The target was a type II toxin-antitoxin system RelE family toxin from Corynebacterium.

Target sequence: MNLRPSVAWQIEFSPRARKAVRRLDKQVQRRLFQVLGDLSRLNDPRVRGKALVGGMSGLWRWRVGDYRVIAEIQDDTVTVLVVDVGHRGEIYR

Starting nanobody (VHH), numbered sequentially along the chain: EVQLVESGGGLVQPGGSLRLSCAASGRTSSIYTMAWFRQAPGQEREFVAGITWSDGSTLYADSVRGRFTNSRDNSKNTLYLQMNSLRAEDTAVYYCAALTGNYPGIMSEDFAYDYWGQGTLVTVSS

The two are predicted to dock like this:
Amino acid sequence: MNLRPSVAWQIEFSPRARKAVRRLDKQVQRRLFQVLGDLSRLNDPRVRGKALVGGMSGLWRWRVGDYRVIAEIQDDTVTVLVVDVGHRGEIYR
Amino acid sequence: EVQLVESGGGLVQPGGSLRLSCAASGRTSSIYTMAWFRQAPGQEREFVAGITWSDGSTLYADSVRGRFTNSRDNSKNTLYLQMNSLRAEDTAVYYCAALTGNYPGIMSEDFAYDYWGQGTLVTVSS
């Protein structure tokens, strides 16, 4: 029997990420929250993402259409802290 | 469509208590999470407290934890916020918000919420 894990990841946004999300079209925002909702229910959100390297080492990236979500995964607090959201061509400013 | 109506705001002395209510109507079966936000003049709207409809899980902003209690009455589709030990900095317009659909737990960001009430004013002053 497959039981759902009891752990649900809390999704939080940095000030930078909050500003970025507010500038997105509503359709993109809704897709973003659908993806984040799916991630929050996984035992480990890393399984759907990609670890970043170099100057962004320690962060993770997920795709939402042409947009990217950059986050820090805080295991101690079971929190995904979104630090940036942006179009794939512009996300690393 | 979901409609939300807040009530229970008013003038209260520091240390006092108020209980806010938010009555939900319309397609309430789609509500996953409800929350209270507040906005003081000149400030951004901030998260106060949230509750999931399915299991009653709660989340509180640090500034209100221990003083405010979220609760729900699913038979009346009503969200309550019991506010105790009120302080001047709690003065704000309090908004009820509802998140529908399959979203992550309790979202502390106002842009995640689909439906909003008109707000009810709480003034804490001696």

All structures and binding effects described here were computed predictions, not measurements.

## Variant 1: G105->Q, M107->L and A112->V

Made together in the binder's CDR3, G105->Q, M107->L and A112->V lowered predicted affinity relative to the starting design. Neither design could be placed reliably on the target, so contacts could not explain the decline, and no single substitution could be blamed. The starting sequence remained the best design so far.

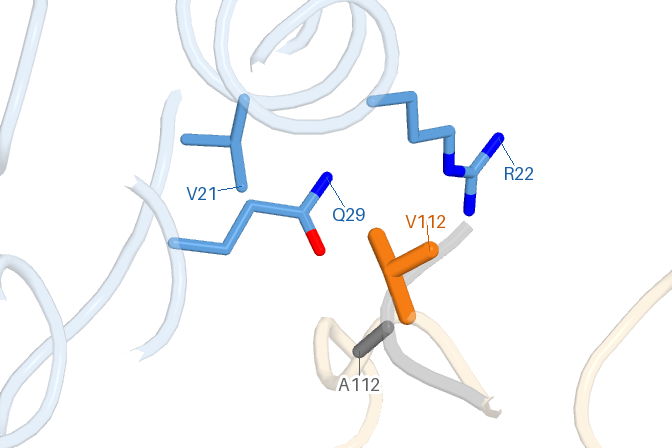
A112->V near target V21, R22 and Q29, with the earlier binder laid onto the new pose (old side chain gray, new side chain orange, target residues blue). Only one of the repeated predictions is pictured each time, with dashes for its possible hydrogen bonds; only those that persist from model to model count as bonds in the text.

## Variant 2: E109->Y

In silico, E109->Y raised affinity for the target. Whereas the glutamate design had no dependable binding mode, the new CDR3 tyrosine lay against target E12, F13 and R18 and hydrogen-bonded to the F13 backbone. An aromatic ring with a polar tip probably suited this junction of strand and helix by providing both packing surface and a directional bond. Y109 was carried forward.

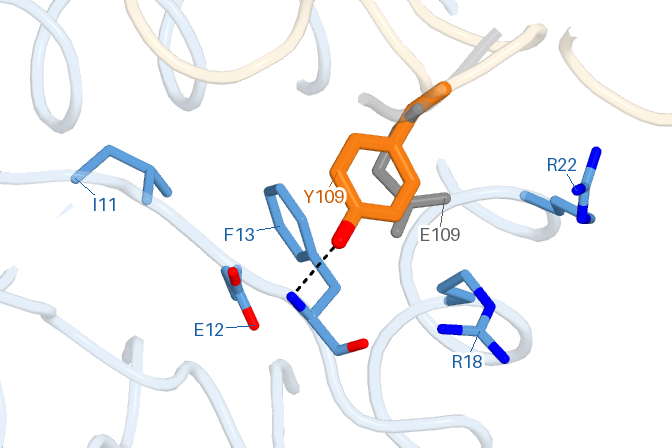
E109->Y with target I11, E12, F13, R18 and R22.

## Variant 3: F111->P

Versus the best design so far, the F111->P variant was predicted to be a much weaker binder. In CDR3, F111 had nestled among target F13, R18, V21, R22 and F33, a patch of nonpolar side chains and arginines. With proline, the binder's placement became uncertain. Loss of the aromatic ring was a plausible cause, perhaps compounded by proline's restriction of the loop backbone. F111 was kept.

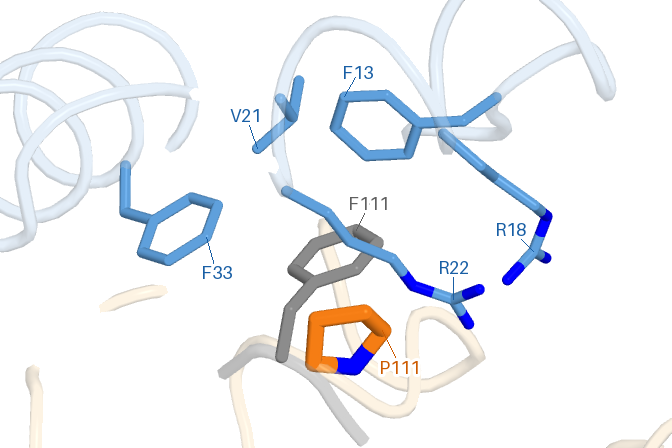
F111->P with target F13, R18, V21, R22 and F33.

## Variant 4: G105->Q

G105->Q was predicted to favor complex formation. The CDR3 glycine had only grazed target I11, whereas glutamine rested against both I11 and S40, apparently filling space between a target strand and helix. The same substitution had been part of the unfavorable first variant, showing that a combined result on another background could hide a useful change. Q105 joined Y109 in the best design so far.

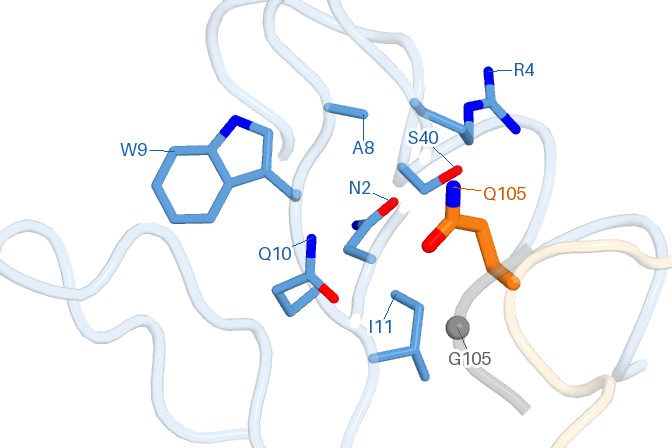
G105->Q with nearby target residues, including Q10, I11 and S40.

## Variant 5: F111->E

The F111->E change seemed to hurt modelled binding severely. Glutamate retained much of the phenylalanine's surroundings but lost target F13. It added contact with Q29, salt bridges to R18 and R22, and a backbone hydrogen bond to K26. The binder also shifted, pairing its E44 with target R22 and its D110 with target R18, and bringing its P104 against target R41. These additional charge pairs apparently could not replace an aromatic ring in a partly nonpolar site, and the substitution was dropped.

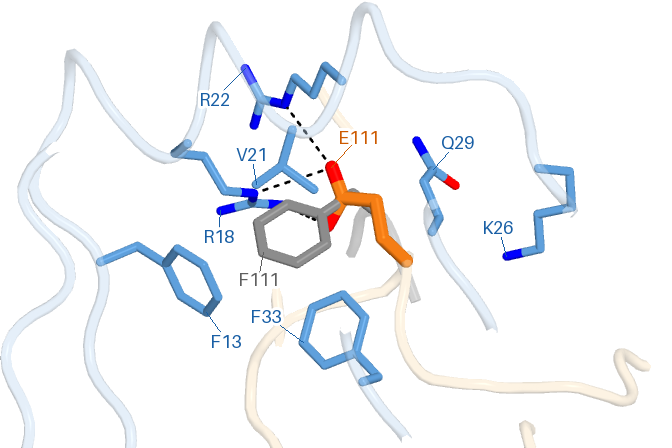
F111->E with target F13, R18, V21, R22, K26, Q29 and F33.

## Variant 6: Y113->E

The effect of Y113->E on this binder was a large fall in predicted affinity. Y113, in CDR3, had made no persistent contact with the target, yet the glutamate variant lacked a reliable binding mode. Direct contacts therefore did not explain the result. The tyrosine may have supported the loop's conformation, and it was retained.

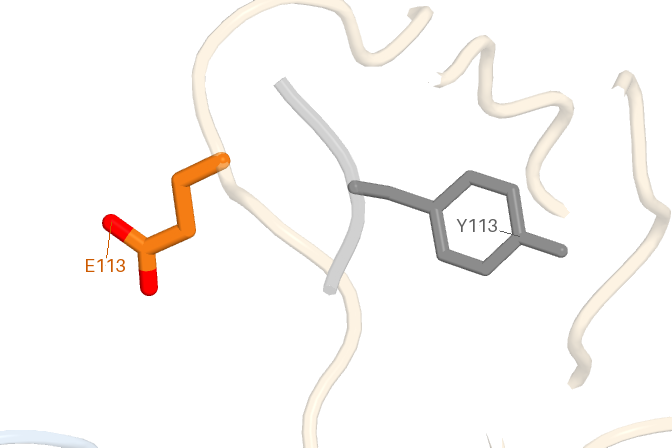
Y113->E with the variant laid onto the earlier design's pose and no target residue close enough to be drawn.

## Variant 7: Y32->R, T100->D and Y109->E

In silico, the combination of Y32->R, T100->D and Y109->E lowered affinity for the target. Binder positions 32 (CDR1) and 100 (CDR3) had no lasting target contacts before or after. At 109, glutamate still lay against target F13 and R18 and formed a salt bridge with R18, but the tyrosine's hydrogen bonds to E12 and the F13 backbone disappeared. The binder moved, and its F111 and Y113 gained backbone hydrogen bonds to target K26. Losing Y109 was a plausible cause, although this variant did not isolate it. None of the substitutions was kept.

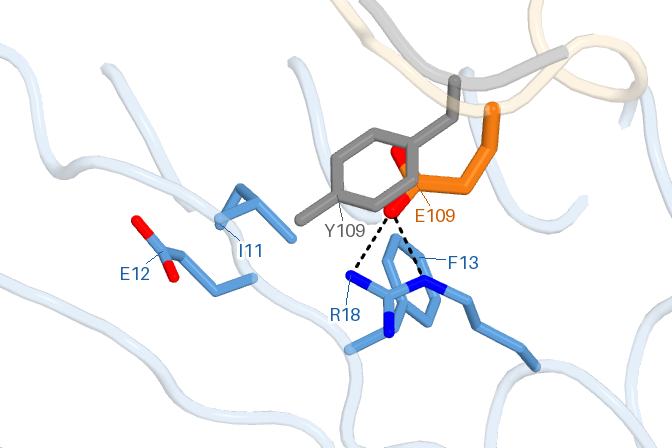
Y109->E in the combined variant, with target I11, E12, F13 and R18.

## Variant 8: Y109->E

Versus the best design so far, the variant carrying Y109->E alone was predicted to be the weaker binder. Glutamate only brushed target F13 and R18, and the hydrogen bonds to E12 and the F13 backbone were again absent. Binder F111 also lost its packing against target F13, although it and Y113 gained backbone hydrogen bonds to target K26. Removing the tyrosine was thus costly by itself, possibly in part because it helped seat F111. Y109 stayed.

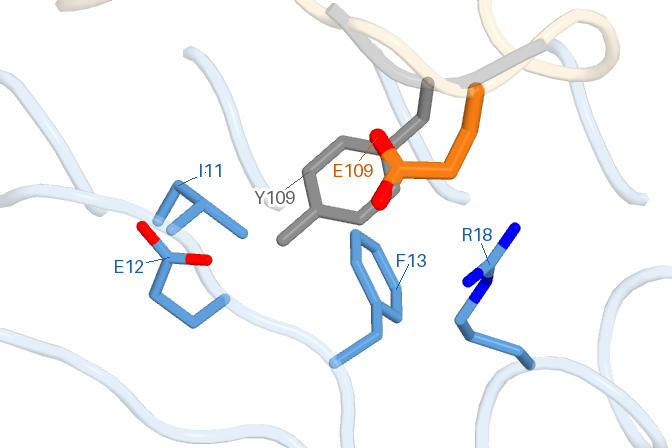
Y109->E alone, with target I11, E12, F13 and R18.

## Variant 9: F111->Q

F111->Q was predicted to strongly disfavor complex formation. The ring's contacts with target F13, R18, V21, R22 and F33 gave way to a poorly defined complex. Glutamine has neither glutamate's charge nor proline's backbone constraint, so the simplest explanation for all three results was the loss of a large hydrophobic ring. F111 was again retained.

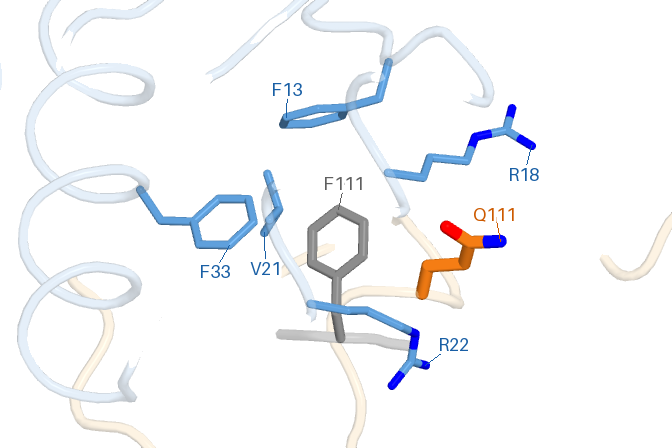
F111->Q with target F13, R18, V21, R22 and F33.

## Variant 10: Y109->R

The Y109->R change appeared to do considerable harm to computed affinity. Tyrosine had combined packing against target F13 and R18 with hydrogen bonds to E12 and the F13 backbone, whereas the arginine variant could not be positioned with confidence. Although arginine could in principle have paired with target E12, it lacked the ring and may have been repelled by R18. The substitution was discarded.

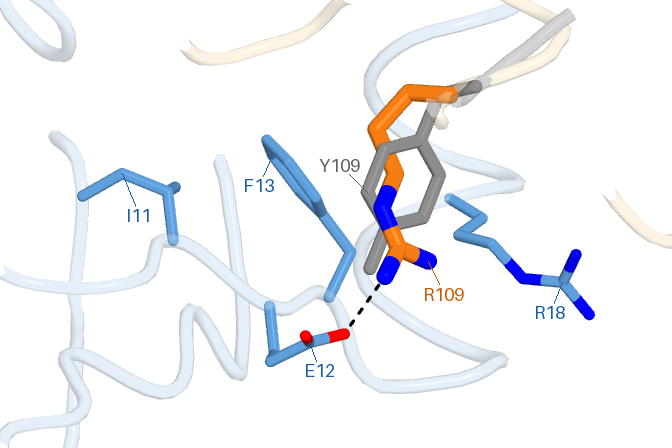
Y109->R with target I11, E12, F13 and R18.

## Variant 11: Y103->K

Introducing Y103->K into this binder lowered its predicted affinity. The CDR3 tyrosine had leaned on F33 and Q34 of a target helix, while lysine found no stable partner. A flexible, charged side chain was probably a poor match for the aromatic surface of F33. The best design so far was unchanged.

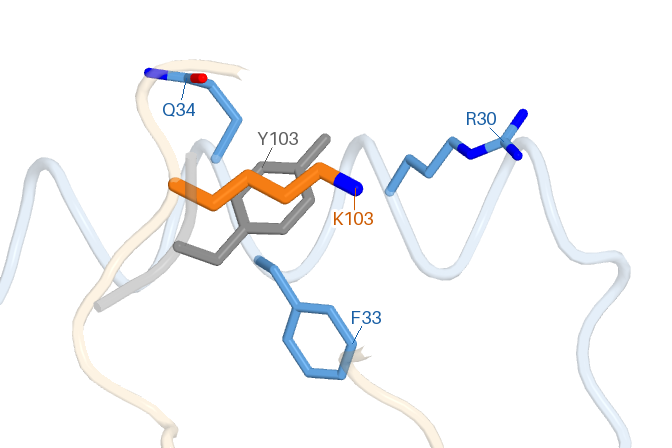
Y103->K with target R30, F33 and Q34.

## Variant 12: D110->K

In silico, D110->K sharply lowered affinity for the target. The CDR3 aspartate had formed a salt bridge with target R22, and after the charge reversal no trustworthy arrangement of the complex emerged. Lysine presumably turned attraction into repulsion beside a helix bearing both R18 and R22. D110 was kept.

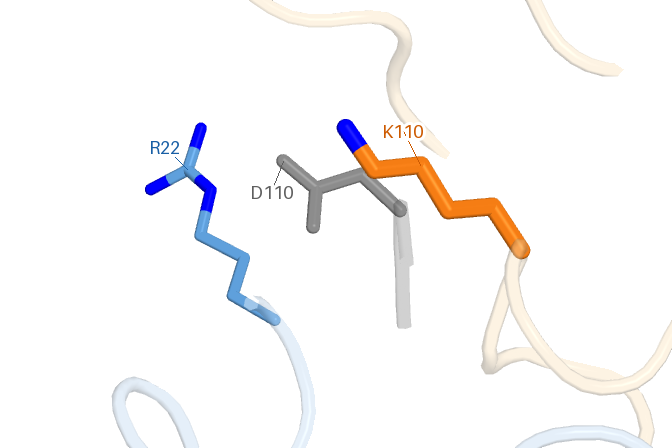
D110->K with target R22.

## Variant 13: Y103->E

Versus the best design so far, the Y103->E variant was expected to bind far more weakly. Tyrosine had contacted target F33 and Q34, but with glutamate the binder's position was unresolved. Since both charges had fared poorly here, the site seemed to call for nonpolar packing. The contacts did not show why glutamate cost more than lysine. Y103 remained.

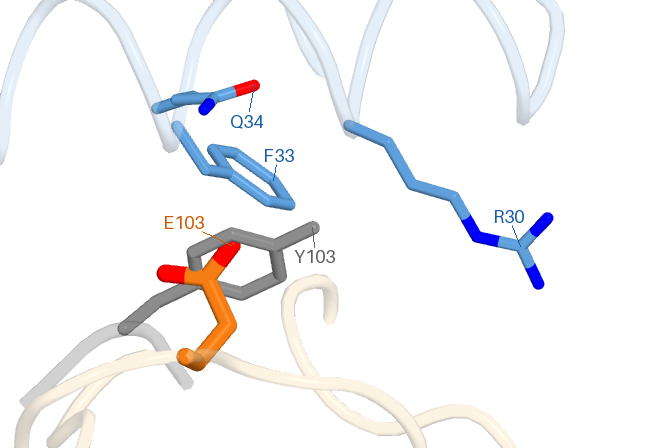
Y103->E near target R30, F33 and Q34, with the variant laid onto the earlier design's pose.

## Variant 14: D114->Y

D114->Y was predicted to disfavor complex formation. Near the end of CDR3, a salt bridge to target R30 was exchanged for packing against target K26. On this basic stretch of helix, a complementary charge appeared to be worth more than added aromatic surface, and D114 was retained.

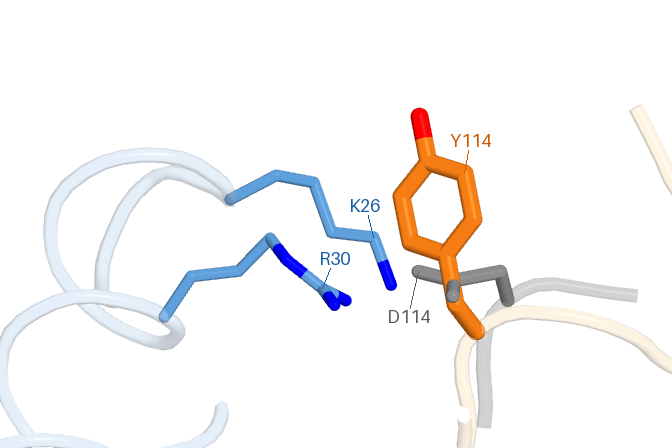
D114->Y with target K26 and R30.

## Variant 15: Y103->F

The Y103->F change seemed to help modelled binding. Tyrosine had touched target F33 and Q34, whereas phenylalanine settled among I11, F33, L36 and G37. Binder Y113 also gained a backbone hydrogen bond to target K26. In this loop context, removing the hydroxyl may have eased the ring into a more hydrophobic position, where the lack of a side chain on G37 left room. F103 was carried forward with Q105 and Y109.

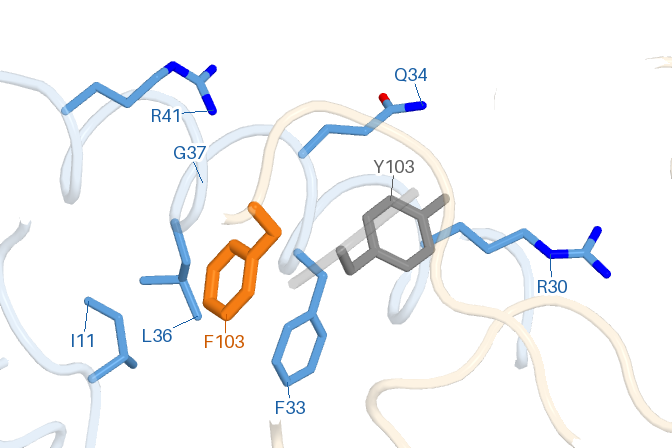
Y103->F with nearby target residues, including I11, F33, Q34, L36 and G37.

## Variant 16: L99->F, G101->L and F103->Y

The joint effect of L99->F, G101->L and F103->Y, all in CDR3, was a large rise in predicted affinity. Position 99 made no sustained target contact with either side chain. L101 lay across target R30, F33 and Q34, where glycine had made no consistent contact. The restored Y103 kept the phenylalanine's place among target I11, F33, L36 and G37 and added hydrogen bonds to the backbones of F33 and G37.

Leucine now covered the surface that tyrosine had previously used, which may have steered the ring into a position where its hydroxyl had partners. The substitutions were not separated, however, so none could be credited alone. All three were kept.

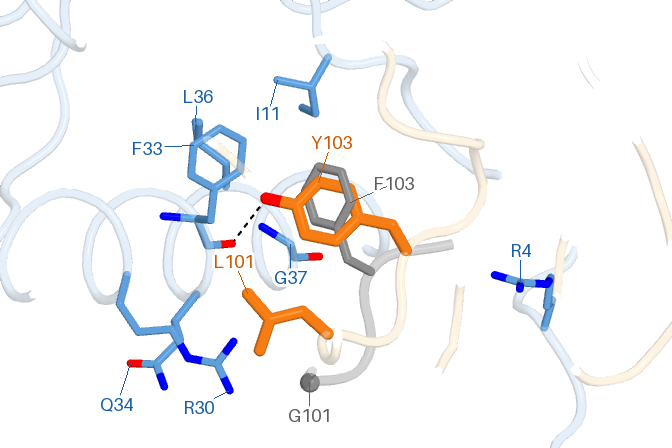
F103->Y and G101->L with target R4, I11, R30, F33, Q34, L36 and G37.

## Final design and target preferences

Variant 16 was the best design overall and was predicted to bind far better than the start, with a confidently modelled interface. Its net substitutions were L99->F, G101->L, G105->Q and E109->Y.

Final sequence: EVQLVESGGGLVQPGGSLRLSCAASGRTSSIYTMAWFRQAPGQEREFVAGITWSDGSTLYADSVRGRFTNSRDNSKNTLYLQMNSLRAEDTAVYYCAAFTLNYPQIMSYDFAYDYWGQGTLVTVSS

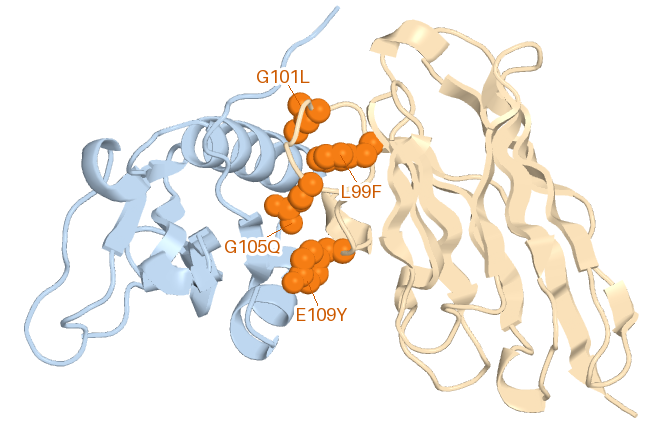
The whole final complex, with the target pale blue, the binder pale orange and side chains that differ from the start as orange spheres.

The predictions favored a CDR3 interface built on aromatic residues at binder positions 103, 109 and 111. Phenylalanine suited 111, among target F13, V21 and F33, and tyrosine suited 109, where it both packed and hydrogen-bonded at target E12 and F13. At 103, phenylalanine was preferred as a single change, while tyrosine served well alongside F99 and L101. Glutamine outperformed glycine at 105, beside target I11, and leucine at 101 added helix packing as part of a favorable combination. Aspartates at 110 and 114 complemented target R22 and R30.

The predictions disfavored charged residues at any of the three aromatic positions, proline or glutamine at 111, lysine at 110 and tyrosine at 114. They also disfavored glutamate at 113, despite the lack of a steady contact there beforehand. Even on this arginine-rich surface, they favored keeping acidic side chains beside the aromatic anchors rather than putting them in their place.